# A nanobody against a DUF6883 domain

A phenylalanine sits beside a lysine in a loop of the target, a DUF6883 domain-containing protein from Cytophagales, offering a binder an aromatic ring next to a positive charge. The starting nanobody met this loop and the nearby strands and helix mainly through its CDR3.

Target: MPGRENAIVEDSKIAGYLLNLQHPDGRSKAGFFLRAGFGLGQAEEFRELLLRQAMWHQVSKTEQTKFGTKYIIDGIVETPHHFSFNLRTVWMLGADSEQPKLVTAYPLTP

Starting nanobody, numbered sequentially: DVQLVESGGGLVNPGGSLRLSCAASGRTSSSSTMGWFRQAPGKEREFVVAIFSNGSIYDAVSLEGRFTISRDNAKNTVYLQINSLRPEDTAVYYCASDITITDDDGYDEYYVDYWGQGTLVTVSS

In silico complex, binder last:
Amino acid sequence: MPGRENAIVEDSKIAGYLLNLQHPDGRSKAGFFLRAGFGLGQAEEFRELLLRQAMWHQVSKTEQTKFGTKYIIDGIVETPHHFSFNLRTVWMLGADSEQPKLVTAYPLTP
Amino acid sequence: DVQLVESGGGLVNPGGSLRLSCAASGRTSSSSTMGWFRQAPGKEREFVVAIFSNGSIYDAVSLEGRFTISRDNAKNTVYLQINSLRPEDTAVYYCASDITITDDDGYDEYYVDYWGQGTLVTVSS
Repeated sequence: MPGRENAIVEDSKIAGYLLNLQHPDGRSKAGFFLRAGFGLGQAEEFRELLLRQAMWHQVSKTEQTKFGTKYIIDGIVETPHHFSFNLRTVWMLGADSEQPKLVTAYPLTP
Repeated sequence: DVQLVESGGGLVNPGGSLRLSCAASGRTSSSSTMGWFRQAPGKEREFVVAIFSNGSIYDAVSLEGRFTISRDNAKNTVYLQINSLRPEDTAVYYCASDITITDDDGYDEYYVDYWGQGTLVTVSS
């Protein structure tokens, strides 16, 4: 993924969506990440997990969109709590940007 | 954490107009993409319009330009002006913030980080 070393995970994506148990679309994802050890008190640890996953794994799929290039990265991550799972992260690189932004993340079923 | 509060919904006659407001509070940024979705009874929530941080507007083509979004950054508020109202515009209208718009094989996909509680618009038949 171009610009992976400059990738951004916005606070709204973490606190508002991925770790928000009340989010209508994201609550099942938040439930999983909480069981993996990531509540709102571990937001920075969670951000680092997402960024590290994008740094260390190959792009699984690239899609051109009218809003830029979408990158899908699948890879096994290991948490500090001896918990491993296959994580999908989805990133968007805008046409005039050098910094991919996280769109969503979720575990993959084995 | 961001909270979104919609207001301005109500009962209107066909051909009328309505202006919805959405006040944002909490940790807000003027650089956030904000917009409006709606959900008619028994239907899926659908995209109406968004305004990007740079002021660019992206609207649903099917709505024929009857929906106009504007933003007042000093008040952290977005507005939806709805003109030429039709019975099919009856829905709960939701404010949304921190919207990411992408597509999958030409079909728009929307990822919304913050939702409002909604305001009901009813157009009499």

All structures and outcomes here were computed rather than measured, and real binding may differ. Each design was built on the running best and compared with it.

## The target's helix and the binder's CDR1

The first design changed binder Asp113 to Ser in CDR3. The aspartate had touched target Ser12, Lys13 and Tyr17, hydrogen bonding to the first two and forming a salt bridge with Lys13. The mutation was predicted to strengthen binding and gave a new running best. Serine lay against target Ser12 and Gly16 and bonded to the Ser12 backbone, while binder Thr100 picked up a hydrogen bond to Lys13. A small polar group apparently sufficed here.

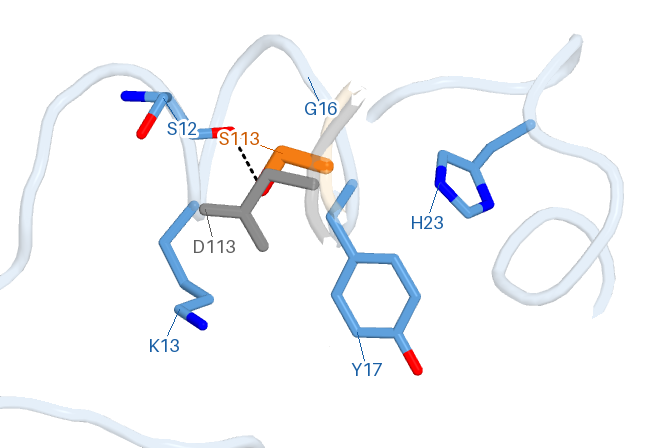
Asp113 to Ser near target Ser12, Lys13 and Gly16, with the old side chain gray, the new one orange and the target blue. In every panel, a dashed line is a polar contact in that particular model; some don't hold up in repeat predictions, and the text doesn't count them.

In CDR1, binder Arg27, which only grazed target Asp11 and Ala15, became Lys. Predicted binding was essentially unchanged, and arginine stayed. Lysine kept the charge and made no lasting contact.

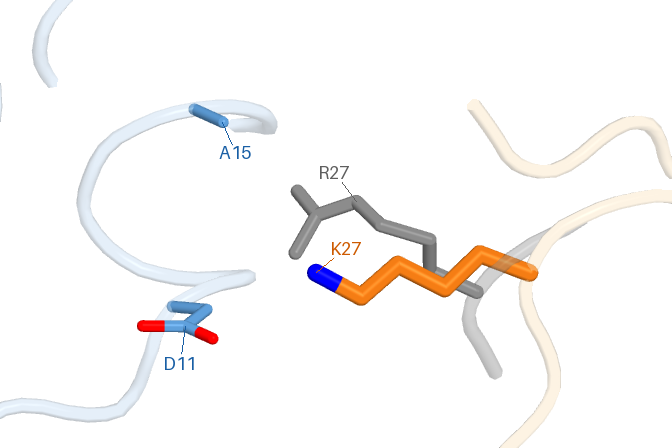
Arg27 to Lys, with target Asp11 and Ala15.

## CDR3 against the strands and loop

Two binder mutations came together, Asp108 to Gly and Tyr111 to Phe. The aspartate had formed a salt bridge with target Lys66, and the tyrosine had rested on target Val103 and Thr104. This design was expected to be a much weaker binder and had no reliable placement. The lost charge, added flexibility or missing hydroxyl could each have been responsible.

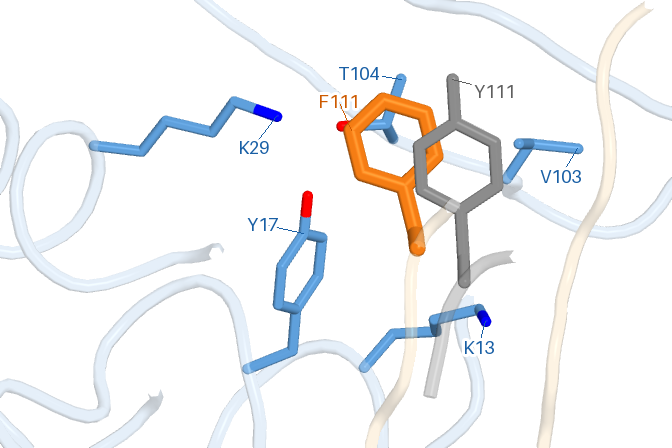
Tyr111 to Phe, with target Tyr17, Val103 and Thr104.

Binder Ile101, which leaned on target Phe67, was changed to Gln. The mutation was predicted to weaken binding greatly, and the nanobody could not be positioned with confidence. A polar amide was probably a poor substitute for hydrocarbon against the ring.

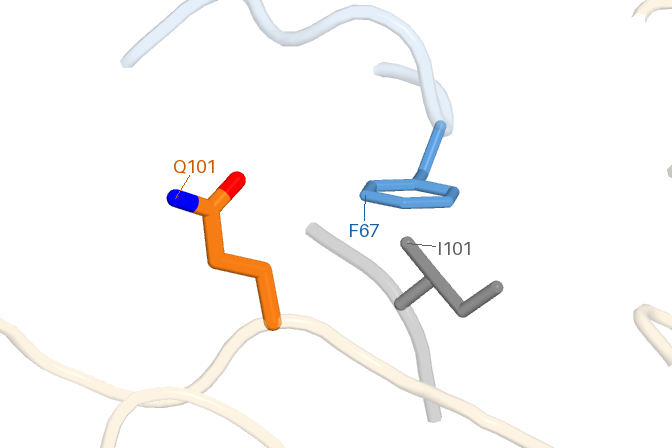
Ile101 to Gln, with target Phe67.

Binder Tyr111 to Glu replaced the ring covering target Val103 and Thr104. A far weaker binder was expected, with no dependable pose. Putting a carboxylate on this largely nonpolar patch likely sacrificed packing and cost the charge its surrounding water.

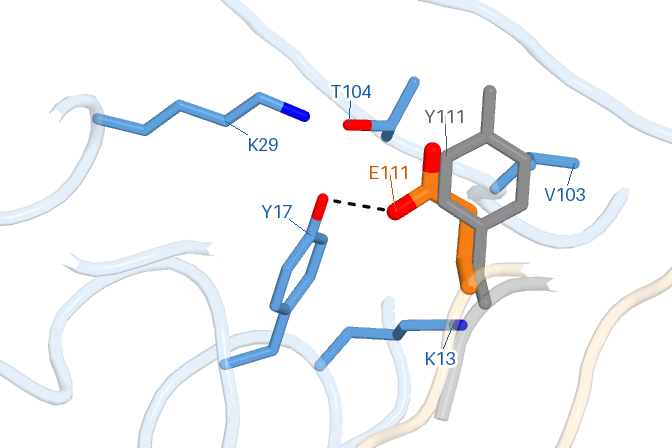
Tyr111 to Glu, with target Tyr17, Val103 and Thr104.

Next came binder Asp103 to Glu. The aspartate had touched target Thr65 and Lys66 and bonded to the Lys66 backbone, while its own backbone bonded to Lys70. The mutation was predicted to strengthen binding and joined the running best. Glutamate kept those contacts and, probably through its extra length, added packing on Phe67 and a salt bridge with Lys66. Binder Asp104 also replaced Glu109 as the salt-bridge partner of Lys70.

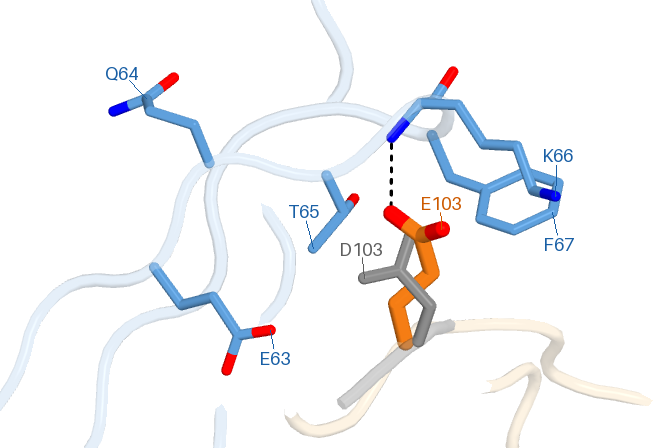
Asp103 to Glu, with target Thr65, Lys66 and Phe67.

The following design combined binder Glu103 to Gln, at the Lys66 loop, with Ser113 to Asp, where serine had touched target Ser12 and Gly16. It was expected to be a stronger binder and became the running best. Glutamine kept glutamate's packing and hydrogen bonds without the salt bridge, and Asp113 regained its original contacts, including the bridge to Lys13. Neither mutation could take sole credit for this step.

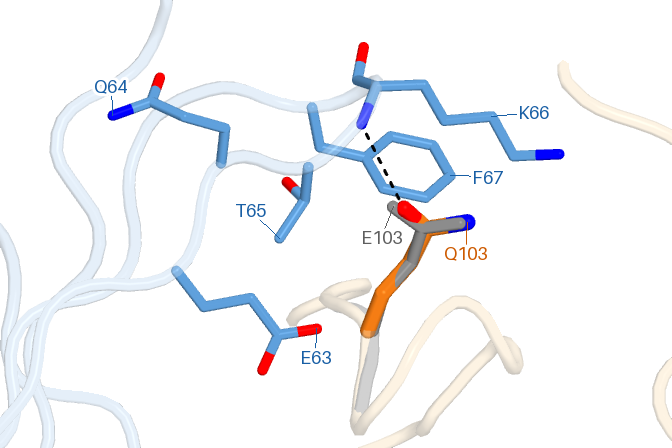
Glu103 to Gln, with target Thr65, Lys66 and Phe67.

## Aromatic contacts and acidic side chains

Binder Gly106 to Lys was paired with Tyr114 to Ile. The glycine backbone had bonded to target Glu63, and the tyrosine had lain on target Ser12 and Gly16. Together they were predicted to weaken binding sharply, leaving the pose uncertain. The turn may have needed glycine's flexibility, or the helix a flat ring.

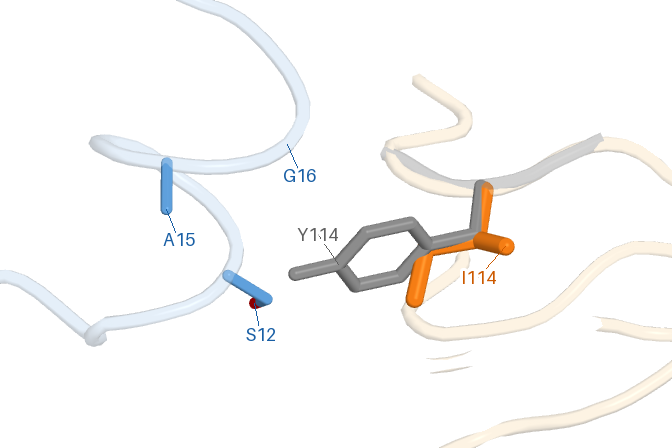
Tyr114 to Ile overlaid on the earlier pose, with target Ser12, Ala15 and Gly16.

In CDR2, binder Tyr58 touched target Lys66 and Phe67 and hydrogen bonded to the lysine. With Tyr58 changed to Lys, the design was expected to be a much weaker binder, and no convincing complex emerged. Losing the ring and placing a positive charge near Lys66 probably both hurt.

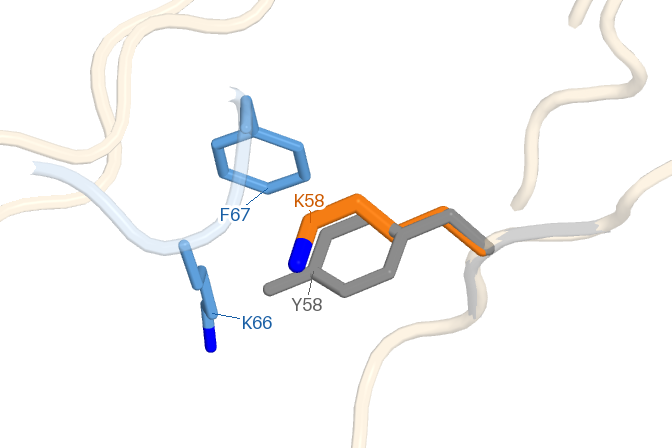
Tyr58 to Lys overlaid on the earlier pose, with target Lys66 and Phe67.

Binder Asp104 to Ser and Asp113 to Gln removed two charges. Asp104 had paired with target Lys70, despite lying near the like-charged Glu63, and Asp113 with Lys13. This combination was predicted to weaken binding severely. Serine hardly reached the target, and glutamine touched Lys13 without bonding to it or Ser12. Both salt bridges vanished, as did that between binder Asp108 and target Lys66, plausibly explaining the decline.

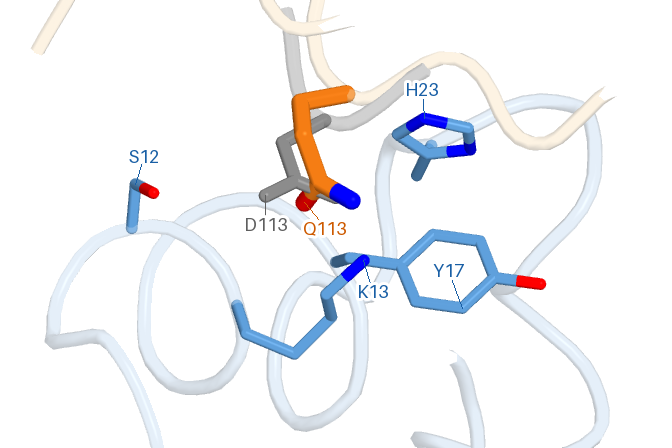
Asp113 to Gln, with target Ser12, Lys13, Tyr17 and His23.

## The edge and center of the interface

Binder Arg27, by now without any steady target contact, was mutated to Phe. The expected result was a far weaker binder. Phenylalanine made no steady contact either, but the pose shifted and hydrogen bonds to target Ser12 and Glu63 disappeared. The effect was presumably indirect.

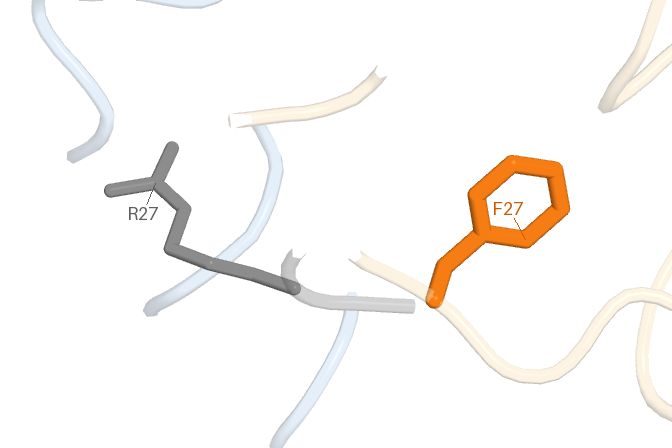
Arg27 to Phe, with the old binder overlaid on the new pose and no target residue near enough to draw.

Binder Asp113 to Leu exchanged the partner of target Ser12 and Lys13 for a hydrocarbon of similar shape. It was predicted to weaken binding. Leucine touched Ser12, Gly16 and Tyr17 and retained the backbone bond to His23, but binder Asp98 lost its hold on Ser12. Since serine had done well here without a charge, the likely deficit was side-chain hydrogen bonding.

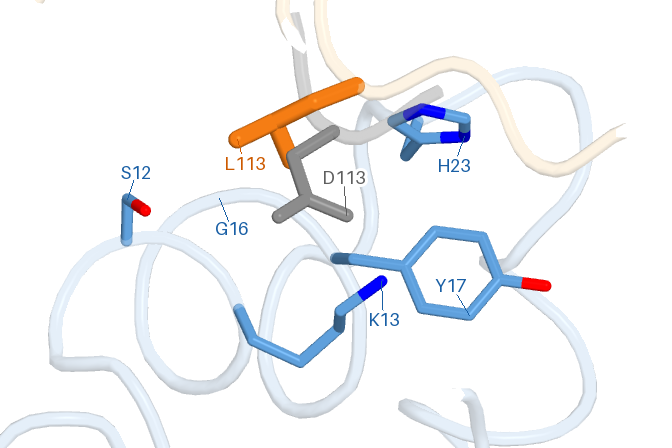
Asp113 to Leu, with target Ser12, Lys13, Gly16 and Tyr17.

Binder Gln103, which spanned target Thr65, Lys66 and Phe67, became Thr. This design was expected to be a much weaker binder. Threonine touched only Thr65, the position's hydrogen bonds were lost, and nearby salt bridges to Lys66 and Lys70 broke. A short, branched side chain apparently could not reach along the loop.

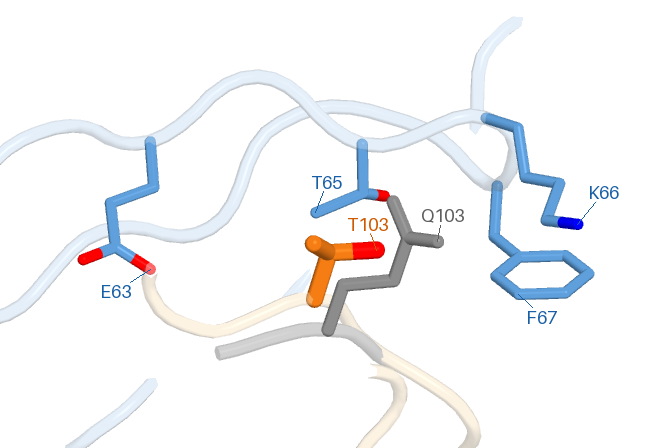
Gln103 to Thr, with target Thr65, Lys66 and Phe67.

Binder Asp104, lying by target Glu63 and Lys70, was changed to Leu. The mutation was predicted to weaken binding greatly, with no trustworthy pose. Any relief from repulsion by Glu63 was probably outweighed by losing the Lys70 salt bridge and putting hydrocarbon among charges.

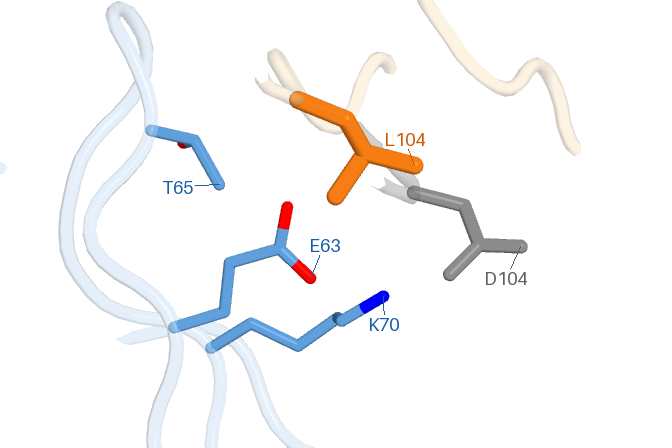
Asp104 to Leu overlaid on the earlier pose, with target Glu63, Thr65 and Lys70.

Binder Gln103 to Leu came with Val112 to Ala. Glutamine had bonded to the target's Lys66 backbone, and valine to His23 through its own backbone. A far weaker binder was expected, and its placement was unresolved. Leucine could not supply the amide's hydrogen bond, though the smaller alanine may also have unsettled CDR3.

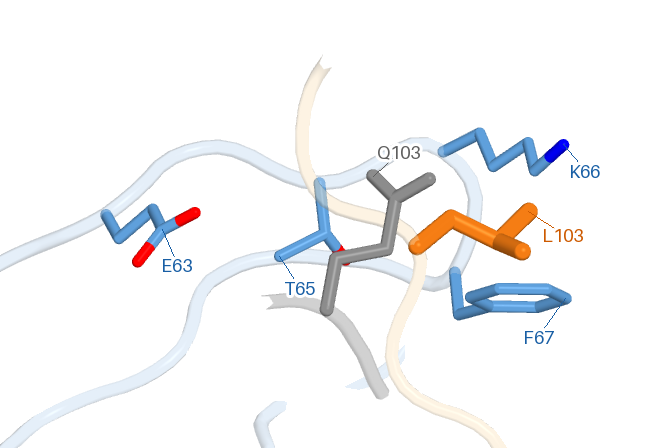
Gln103 to Leu overlaid on the earlier pose, with target Thr65, Lys66 and Phe67.

Binder Arg27 to Met again altered a residue with no lasting target contact. It was predicted to weaken binding markedly. Methionine also stayed clear, and binder Gly106 lost its bond to target Glu63. The contacts did not explain so large an effect, but the tolerance of lysine and not of phenylalanine or methionine suggested a role for positive charge.

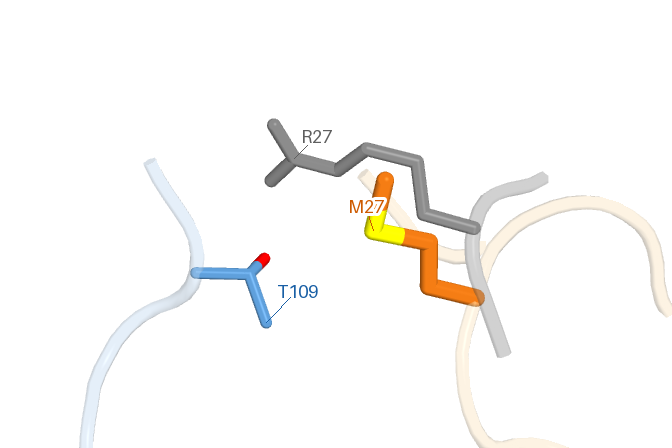
Arg27 to Met, with the old binder overlaid on the new pose and target Thr109 drawn.

## The whole interface

The best design overall carried Gln103 and the restored Asp113: DVQLVESGGGLVNPGGSLRLSCAASGRTSSSSTMGWFRQAPGKEREFVVAIFSNGSIYDAVSLEGRFTISRDNAKNTVYLQINSLRPEDTAVYYCASDITITQDDGYDEYYVDYWGQGTLVTVSS

It differed from the start only by Asp103 to Gln, yet was expected to be a much stronger binder, with a confidently modelled interface.

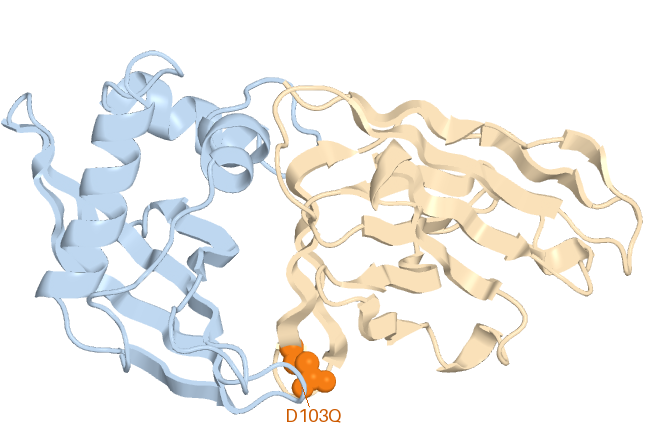
The final complex, with the target pale blue, the binder pale orange and the changed side chain as orange spheres.

The predictions favored a long polar side chain at binder position 103, able to lie along target Thr65 to Phe67 and bond to the Lys66 backbone. Around it, they favored Tyr58 and hydrophobic Ile101 against target Phe67, Tyr111 over target Val103 and Thr104, and Asp104 facing target Lys70. Position 113 suited a small hydrogen-bonding residue, Asp or Ser, beside target Ser12, and position 27 a positive charge. Binder Gly106, Asp108, Val112 and Tyr114 were changed only in paired mutations, so the case for keeping each was less certain. The changes to avoid were polar or charged replacements for the packing residues at 58, 101 and 111, threonine at 103, and hydrophobic side chains at 27, 104 or 113.